Scientist: How does a nanobody grip a site where strand backbone needs hydrogen-bond partners, hydrophobic side chains need cover, and the nearby loops carry both kinds of charge? The target is the S4 RNA-binding domain of tyrosine--tRNA ligase from Rhodopirellula baltica.

Target sequence: LWIVEALQTAKLCNSGGDARRALSEGGVYVNNTRVEDVQKRLTVDDLDGRSVLVLRRGKRKYALLKI

Starting nanobody: QVQLQESGGGLVQAGGSLRLSCAASGNISYIAGMGWYRQAPGKERELVASIVGEDTKDYADSVKGRFTISRDNAKNTVYLQMNSLKPEDTAVYYCAAEDFGNRDILVFDLDDLDYWGQGTQVTVSS

Predicted complex (target, then binder):
């Protein structure tokens, strides 16, 4: 799953442009690790043994995705 | 409906420790996220620590290295271990939480959680 699509599907971002801008500004985190690569694809490996994937935009907005 | 009940507050001397608990009960499937907040008299409420999912944790700068958030999923309980307490930690401490429910995706903001406890007083004397 492409990170830009994930951010829009989770409604942390309202467009692809918003998502790319959020990533380039360093405001996007996956499991508390900053993600700046607009080409990143989320896989089951990103779960790292967890039951949910945790996306964050900014300081306090979160999305949990069950895969 | 989810109910949150804080415990573990009280009076302690500076340098001491307390452990706060936040027990969730009611119709809970999975605590998606939980935050500990505090409000001192005349101050705005502030986020102290958060845990999202199983282990995604964050802390306010003022408590890093002294406070530790953790969860016990079997008991639907989240803890705040507070070490090296200072008088400026004196406040009413609140827990708040968001339930994941039966969803595949949940979006929430730590400033706008659905469920809140009543608060527990922590007083640190010098």
């Amino acid at each position: 799953l492409w990170i830009v699509e994930a951010l829009q599907t989770a409604k942390l971002c309202n467009s692809g442009g918003d998502a790319r801008r959020a990533l380039s500004e360093g405001g996007v985190y996956v499991n508390n690790t900053r993600v700046e690569d607009v080409q990143k694809r989320l896989t089951v490996d990103d779960l790292d043994g967890r039951s949910v994937l945790v996306l964050r935009r900014g300081k306090r907005k979160y999305a949990l995705l069950k895969i | 409906q989810v109910q949150l009940q804080e415990s573990g507050g009280g009076l302690v001397q500076a340098g001491g420790s307390l452990r706060l608990s936040c027990a969730a009960s009611g119709n809970i499937s999975y605590i998606a996220g939980m935050g500990w907040y505090r409000q001192a008299p005349g101050k705005e409420r502030e986020l102290v620590a958060s845990i999202v999912g199983e282990d995604t944790k964050d802390y306010a700068d003022s408590v890093k290295g002294r406070f530790t958030i953790s969860r016990d999923n079997a008991k639907n309980t989240v803890y705040l271990q507070m070490n090296s307490l200072k008088p400026e930690d004196t406040a009413v401490y609140y827990c708040a939480a968001e339930d994941f429910g039966n969803r595949d995706i949940l979006v929430f903001d730590l400033d706008d959680l659905d469920y809140w406890g009543q608060g527990t007083q922590v007083t640190v004397s010098s």

Colleague: The structures and binding effects are all computational predictions, with no experimental measurements behind them. Numbering is sequential along each chain, not by an antibody scheme. Initially, the binder's CDR3 pairs its backbone with target R60, Y62, L64 and K66, while CDR2 meets target N32, R50, S51 and V54.

Scientist: Taking that design as the parent, what does Y30V+T56A+F108Y do?

Colleague: It is predicted to be deleterious. Y108 keeps the phenylalanine's contacts, but the smaller A56 no longer reaches target V54, and binder I105 leaves target A10. Lost packing may be the cost.

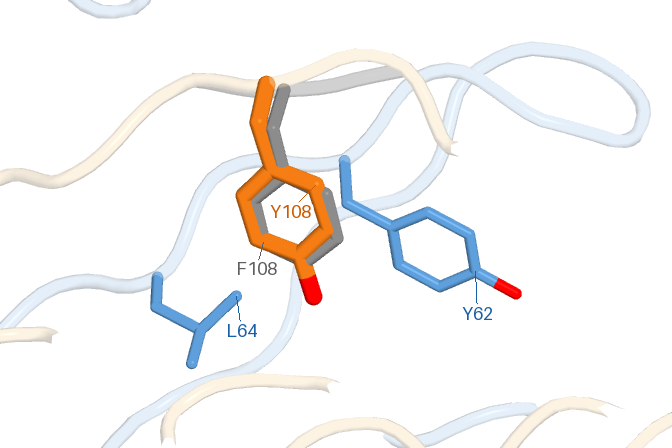
F108Y beside target Y62 and L64, with the old side chain gray, the new one orange and target residues blue. In every panel, a dashed line is a polar contact in that particular model; the text counts only contacts that most of the models share.

Scientist: What about E54D+T56V+D104G?

Colleague: This mutant is also predicted to be deleterious. The shorter D54 still hydrogen-bonds to target S51 but stops resting against target R50, and binder K57 loses its backbone bond to target N32. G104 retains the pairing with target K66.

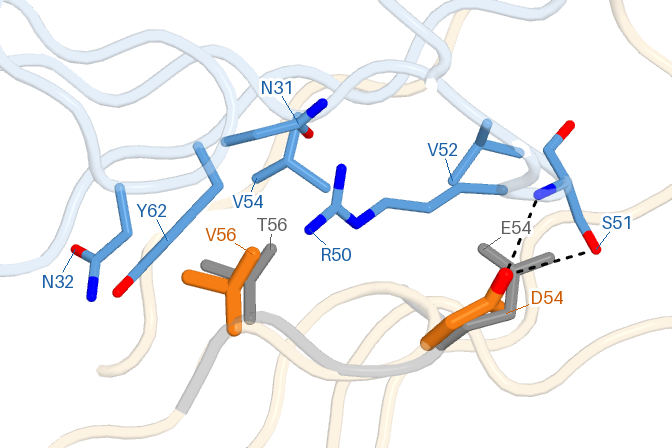
T56V and E54D near target N31, N32, R50, S51 and V54.

Scientist: And A32P+L106R+F108W?

Colleague: The combination is predicted to be deleterious. W108 adds contact with target A63, but position 106 loses its backbone bond to target L64, and binder V52 and F100 come off that leucine. The new contacts apparently do not compensate.

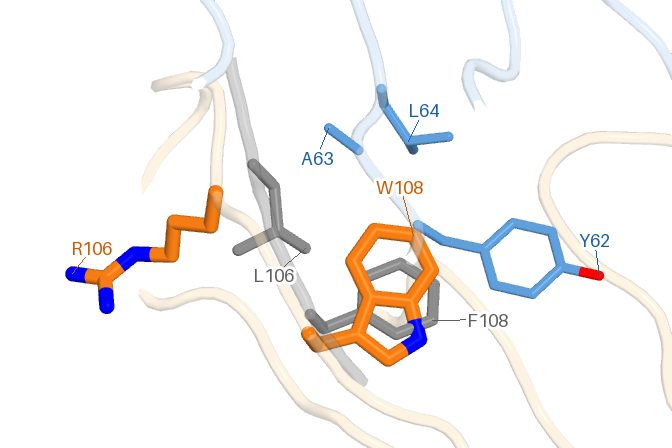
F108W and L106R with target Y62, A63 and L64.

Scientist: How does D104E+I105L+L106G+F108Q fare?

Colleague: It is predicted to be strongly deleterious. No reliable bound structure emerges, so I can only infer that flexible glycine and the missing aromatic ring undermine the CDR3 strand.

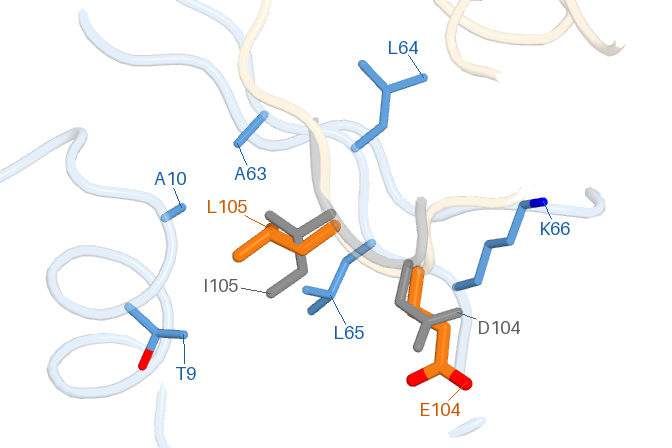
I105L and D104E near target T9, A10, L65 and K66.

Scientist: What happens with A32V+T56W+D104E+L110Q?

Colleague: That too is predicted to be strongly deleterious, and its placement is uncertain. Tryptophan might crowd position 56, and glutamine might poorly replace leucine against target R60 and Y62.

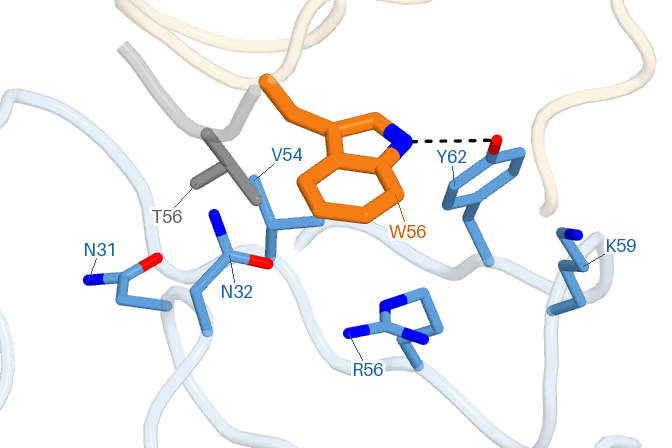
T56W among target N31, N32, V54 and Y62.

Scientist: And G53R+D55T+L106M?

Colleague: The effect is predicted to be neutral, so the parent stays. Position 55 trades a salt bridge with target R50 for hydrogen bonds to target D48. R53 adds packing, while binder V52 loses target L64; M106 preserves its backbone bond. Gains and losses seem to cancel.

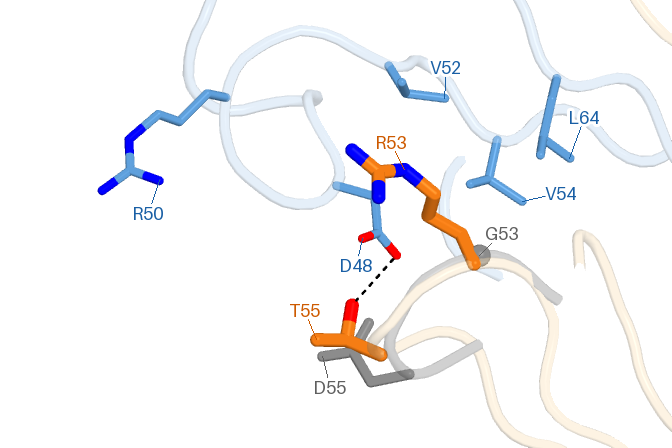
G53R and D55T beside target D48, R50, V52 and V54.

Scientist: What comes of D55G+K57R+V107L?

Colleague: It is predicted to be beneficial and becomes the parent. Where valine only grazed the target, the longer L107 lies against target K11 and L12. G55 gives up the salt bridge, but binder E54 gains a backbone bond to target D48, and R57 keeps its own to target N32. Either the new packing or the rearranged CDR2 could account for the gain.

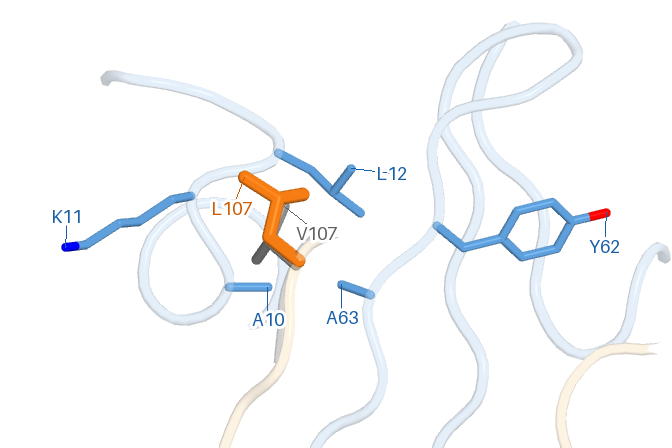
V107L near target A10, K11 and L12.

Scientist: On that parent, what does G55T+R57T+L106R do?

Colleague: This set is predicted to be beneficial and is carried forward. T55 bonds to target D48 through both backbone and side chain, plausibly because its hydroxyl suits a carboxylate, and binder V52 regains target L64. T57 and R106 maintain their backbone bonds, so arginine at 106 does not necessarily break the pairing.

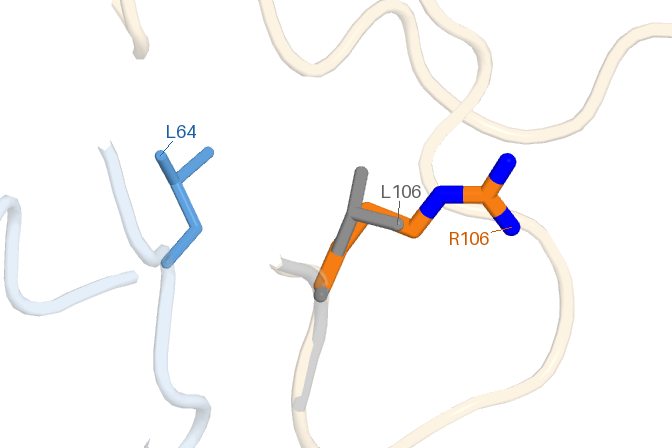
L106R beside target L64.

Scientist: What about D104G+L107F+F108H+L110Q?

Colleague: It is predicted to be strongly deleterious, with no dependable pose to explain why. Binder F108 and L110 both cover target Y62 in the parent, and more polar replacements may do that poorly.

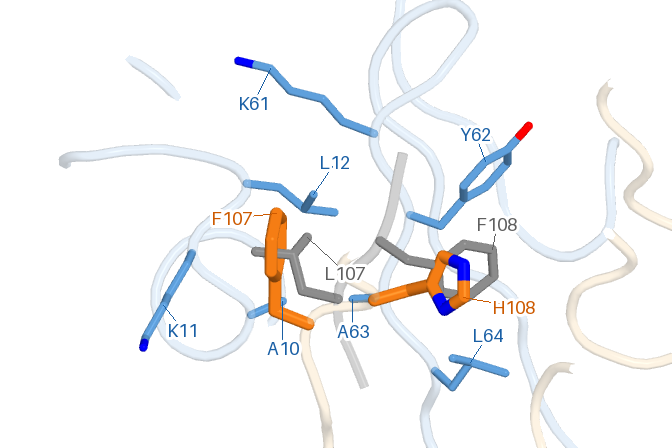
L107F and F108H near target K11, L12, Y62 and L64.

Scientist: And V52T+T55F+I105T+L107S?

Colleague: Together they are predicted to be deleterious. T52 loses target L64, F55 drops the bonds to target D48, and S107 leaves target K11, L12 and K61 for A63. A new hydrogen bond from T105 to the target's L64 backbone seems insufficient to offset this.

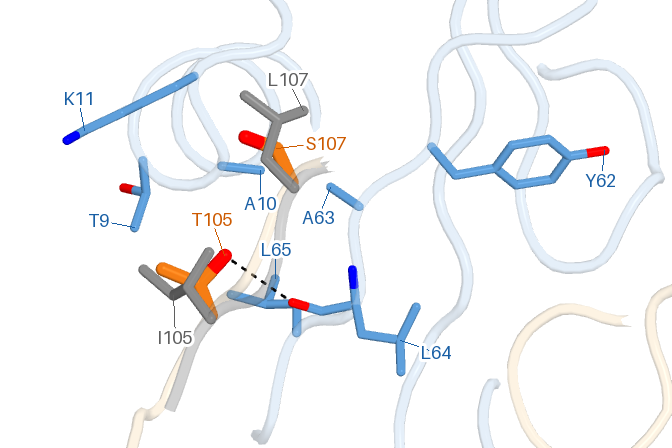
L107S and I105T with target T9, K11, A63 and L64.

Scientist: How does T55F+T56V+L110A compare?

Colleague: It is predicted to be strongly deleterious. A110 loses both the backbone bond to target R60 and the packing against target R60 and Y62. Positions 55 and 56 also stop bonding to target D48, so both loops probably suffer.

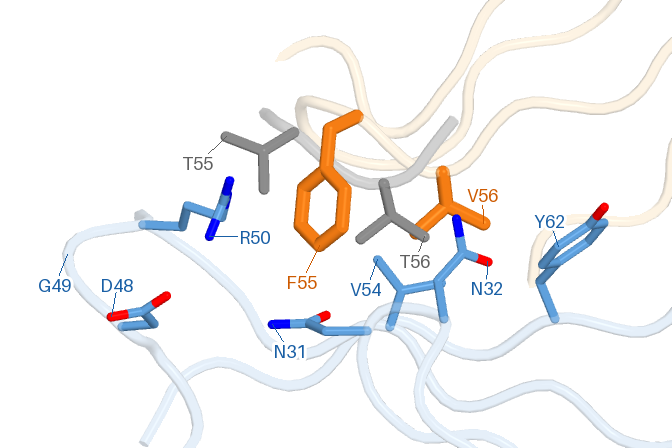
T56V and T55F among target N31, N32, D48, R50 and V54.

Scientist: What does Y30L+A32S+G53Y give?

Colleague: A mutant predicted to be strongly deleterious. Y53 settles against target R50, V52 and V54, but binder E54 and T55 lose their backbone bonds to target D48. The ring may displace CDR2, although an earlier mutant accommodates arginine here.

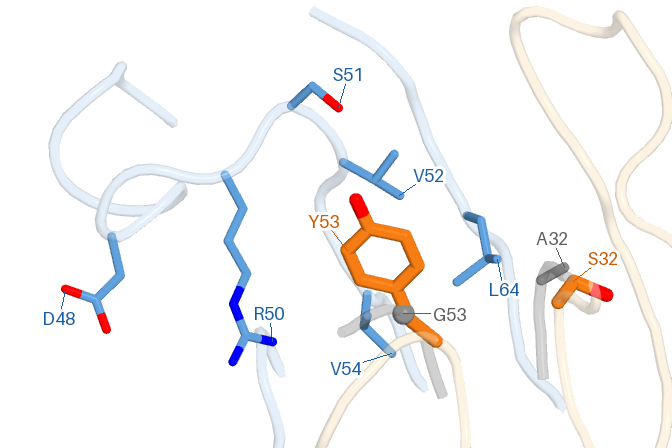
G53Y and A32S near target D48, R50, V52, V54 and L64.

Scientist: And L107I+F108S+D109P?

Colleague: This is predicted to be strongly deleterious, and the complex cannot be modelled with confidence. Serine removes the ring covering target Y62 and L64, and proline may distort the strand, but both explanations are conjecture.

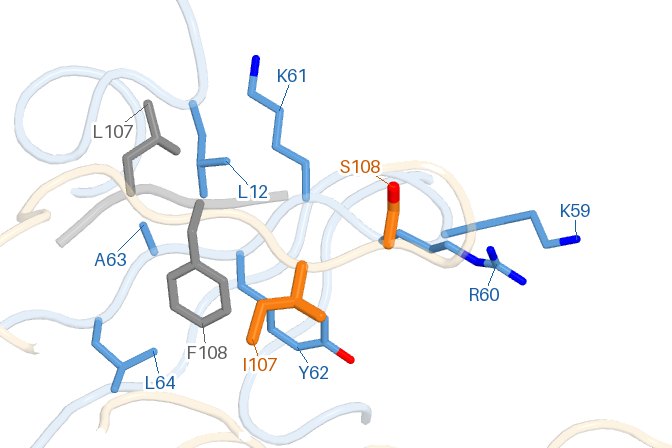
L107I and F108S, laid onto the parent's pose, near target L12, K61, Y62 and L64.

Scientist: What about Y30T+V52Y+T55Y+R106F?

Colleague: Again the change is predicted to be strongly deleterious, without trustworthy contacts to inspect. Binder V52 normally sits among target V54, Y62 and L64, where tyrosine may not fit.

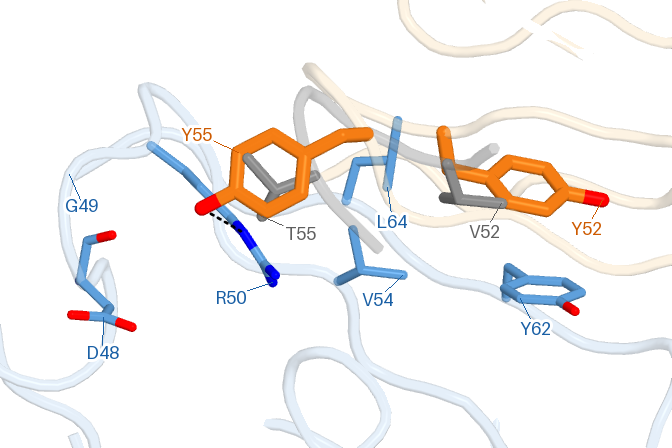
V52Y and T55Y with target D48, R50, V54, Y62 and L64.

Scientist: How does Y30F+A32G+L110I do?

Colleague: It is predicted to be deleterious. I110 preserves the leucine's contacts, but binder E54 and T55 lose their bonds to target D48, perhaps an indirect effect of the CDR1 mutations.

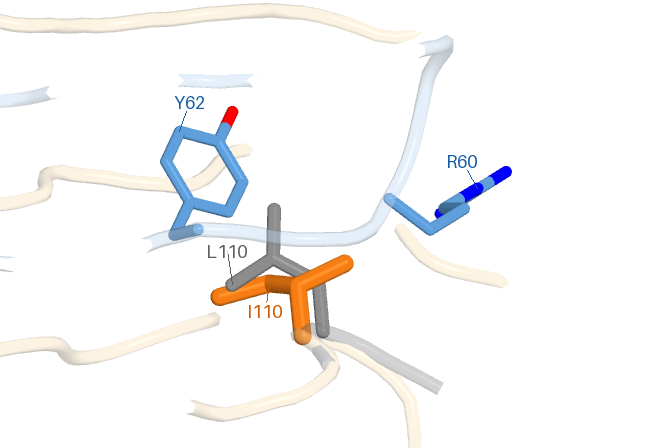
L110I beside target R60 and Y62.

Scientist: And E54H+D109W+L110E?

Colleague: Those are predicted to be strongly deleterious. The binding geometry is unresolved, leaving the cause open, though a carboxylate seems a poor substitute for leucine against target Y62.

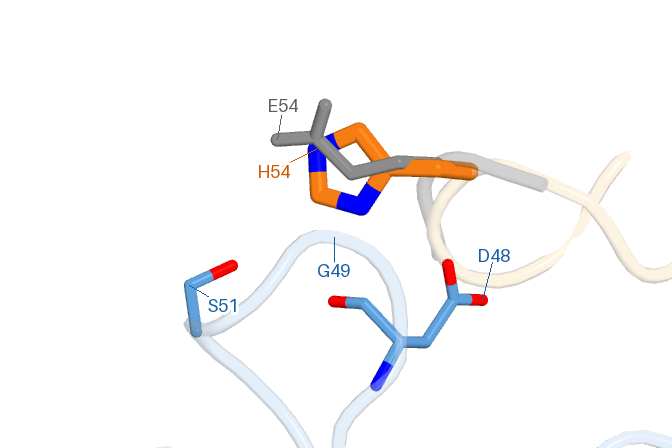
E54H near target D48, G49 and S51.

Scientist: What happens with T55F+R103A+D104G+L107S?

Colleague: It is predicted to be beneficial and replaces the parent. S107 exchanges packing for a hydrogen bond to the target's A10 backbone. F55 rests against target D48 and keeps its backbone bond there, while binder E54 gains a salt bridge to target R50. G104 still pairs with target K66, and A103 gives up only a marginal contact. Three of these mutations also occur in deleterious mutants, so context seems to matter, and none can take sole credit.

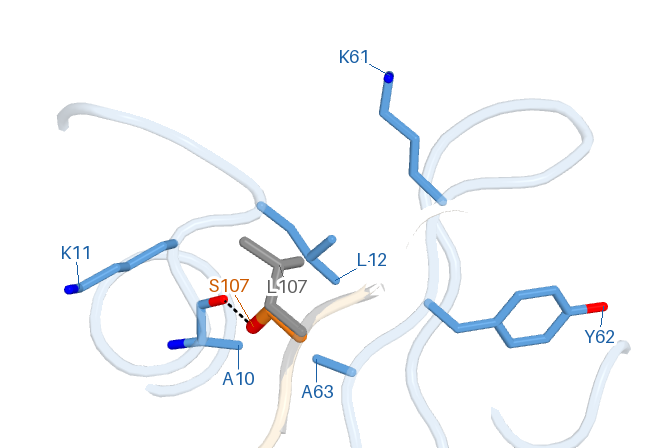
L107S beside target A10, K11, L12 and K61.

Scientist: Which design is best overall?

Colleague: That one, with a confidently modelled interface and predicted binding far better than at the start. It carries D55F+K57T+R103A+D104G+L106R+V107S.

Final sequence: QVQLQESGGGLVQAGGSLRLSCAASGNISYIAGMGWYRQAPGKERELVASIVGEFTTDYADSVKGRFTISRDNAKNTVYLQMNSLKPEDTAVYYCAAEDFGNAGIRSFDLDDLDYWGQGTQVTVSS

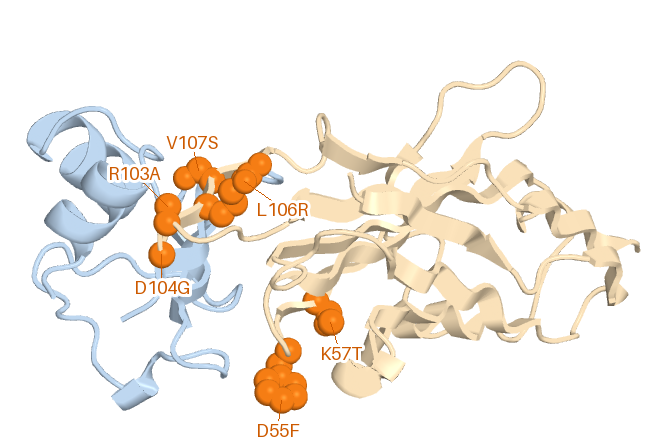
The final complex, with the target pale blue, the binder pale orange and side chains that differ from the start as orange spheres.

Scientist: So what does this target want from a binder?

Colleague: The predictions favor a CDR3 strand whose positions 104, 106, 108 and 110 pair with the backbone of target K66, L64, Y62 and R60. Side chains can vary at 104 and 106, and 107 can use leucine for packing or serine for hydrogen bonding. Hydrophobic cover for target Y62 and L64 comes from a compact V52, aromatic F100 and F108, and aliphatic L110.

In CDR2, they favor backbone bonds to target D48 and N32, with a small hydroxyl-bearing residue, threonine, at 56. Acidic binder residues at 54, 109 and 111 complement target R50, K61 and R60.

They argue against small or polar replacements at 108 and 110, bulky rings at 52 and 56, and changes that pull CDR2 off target D48. Since every mutant combines several mutations, these preferences remain inferences.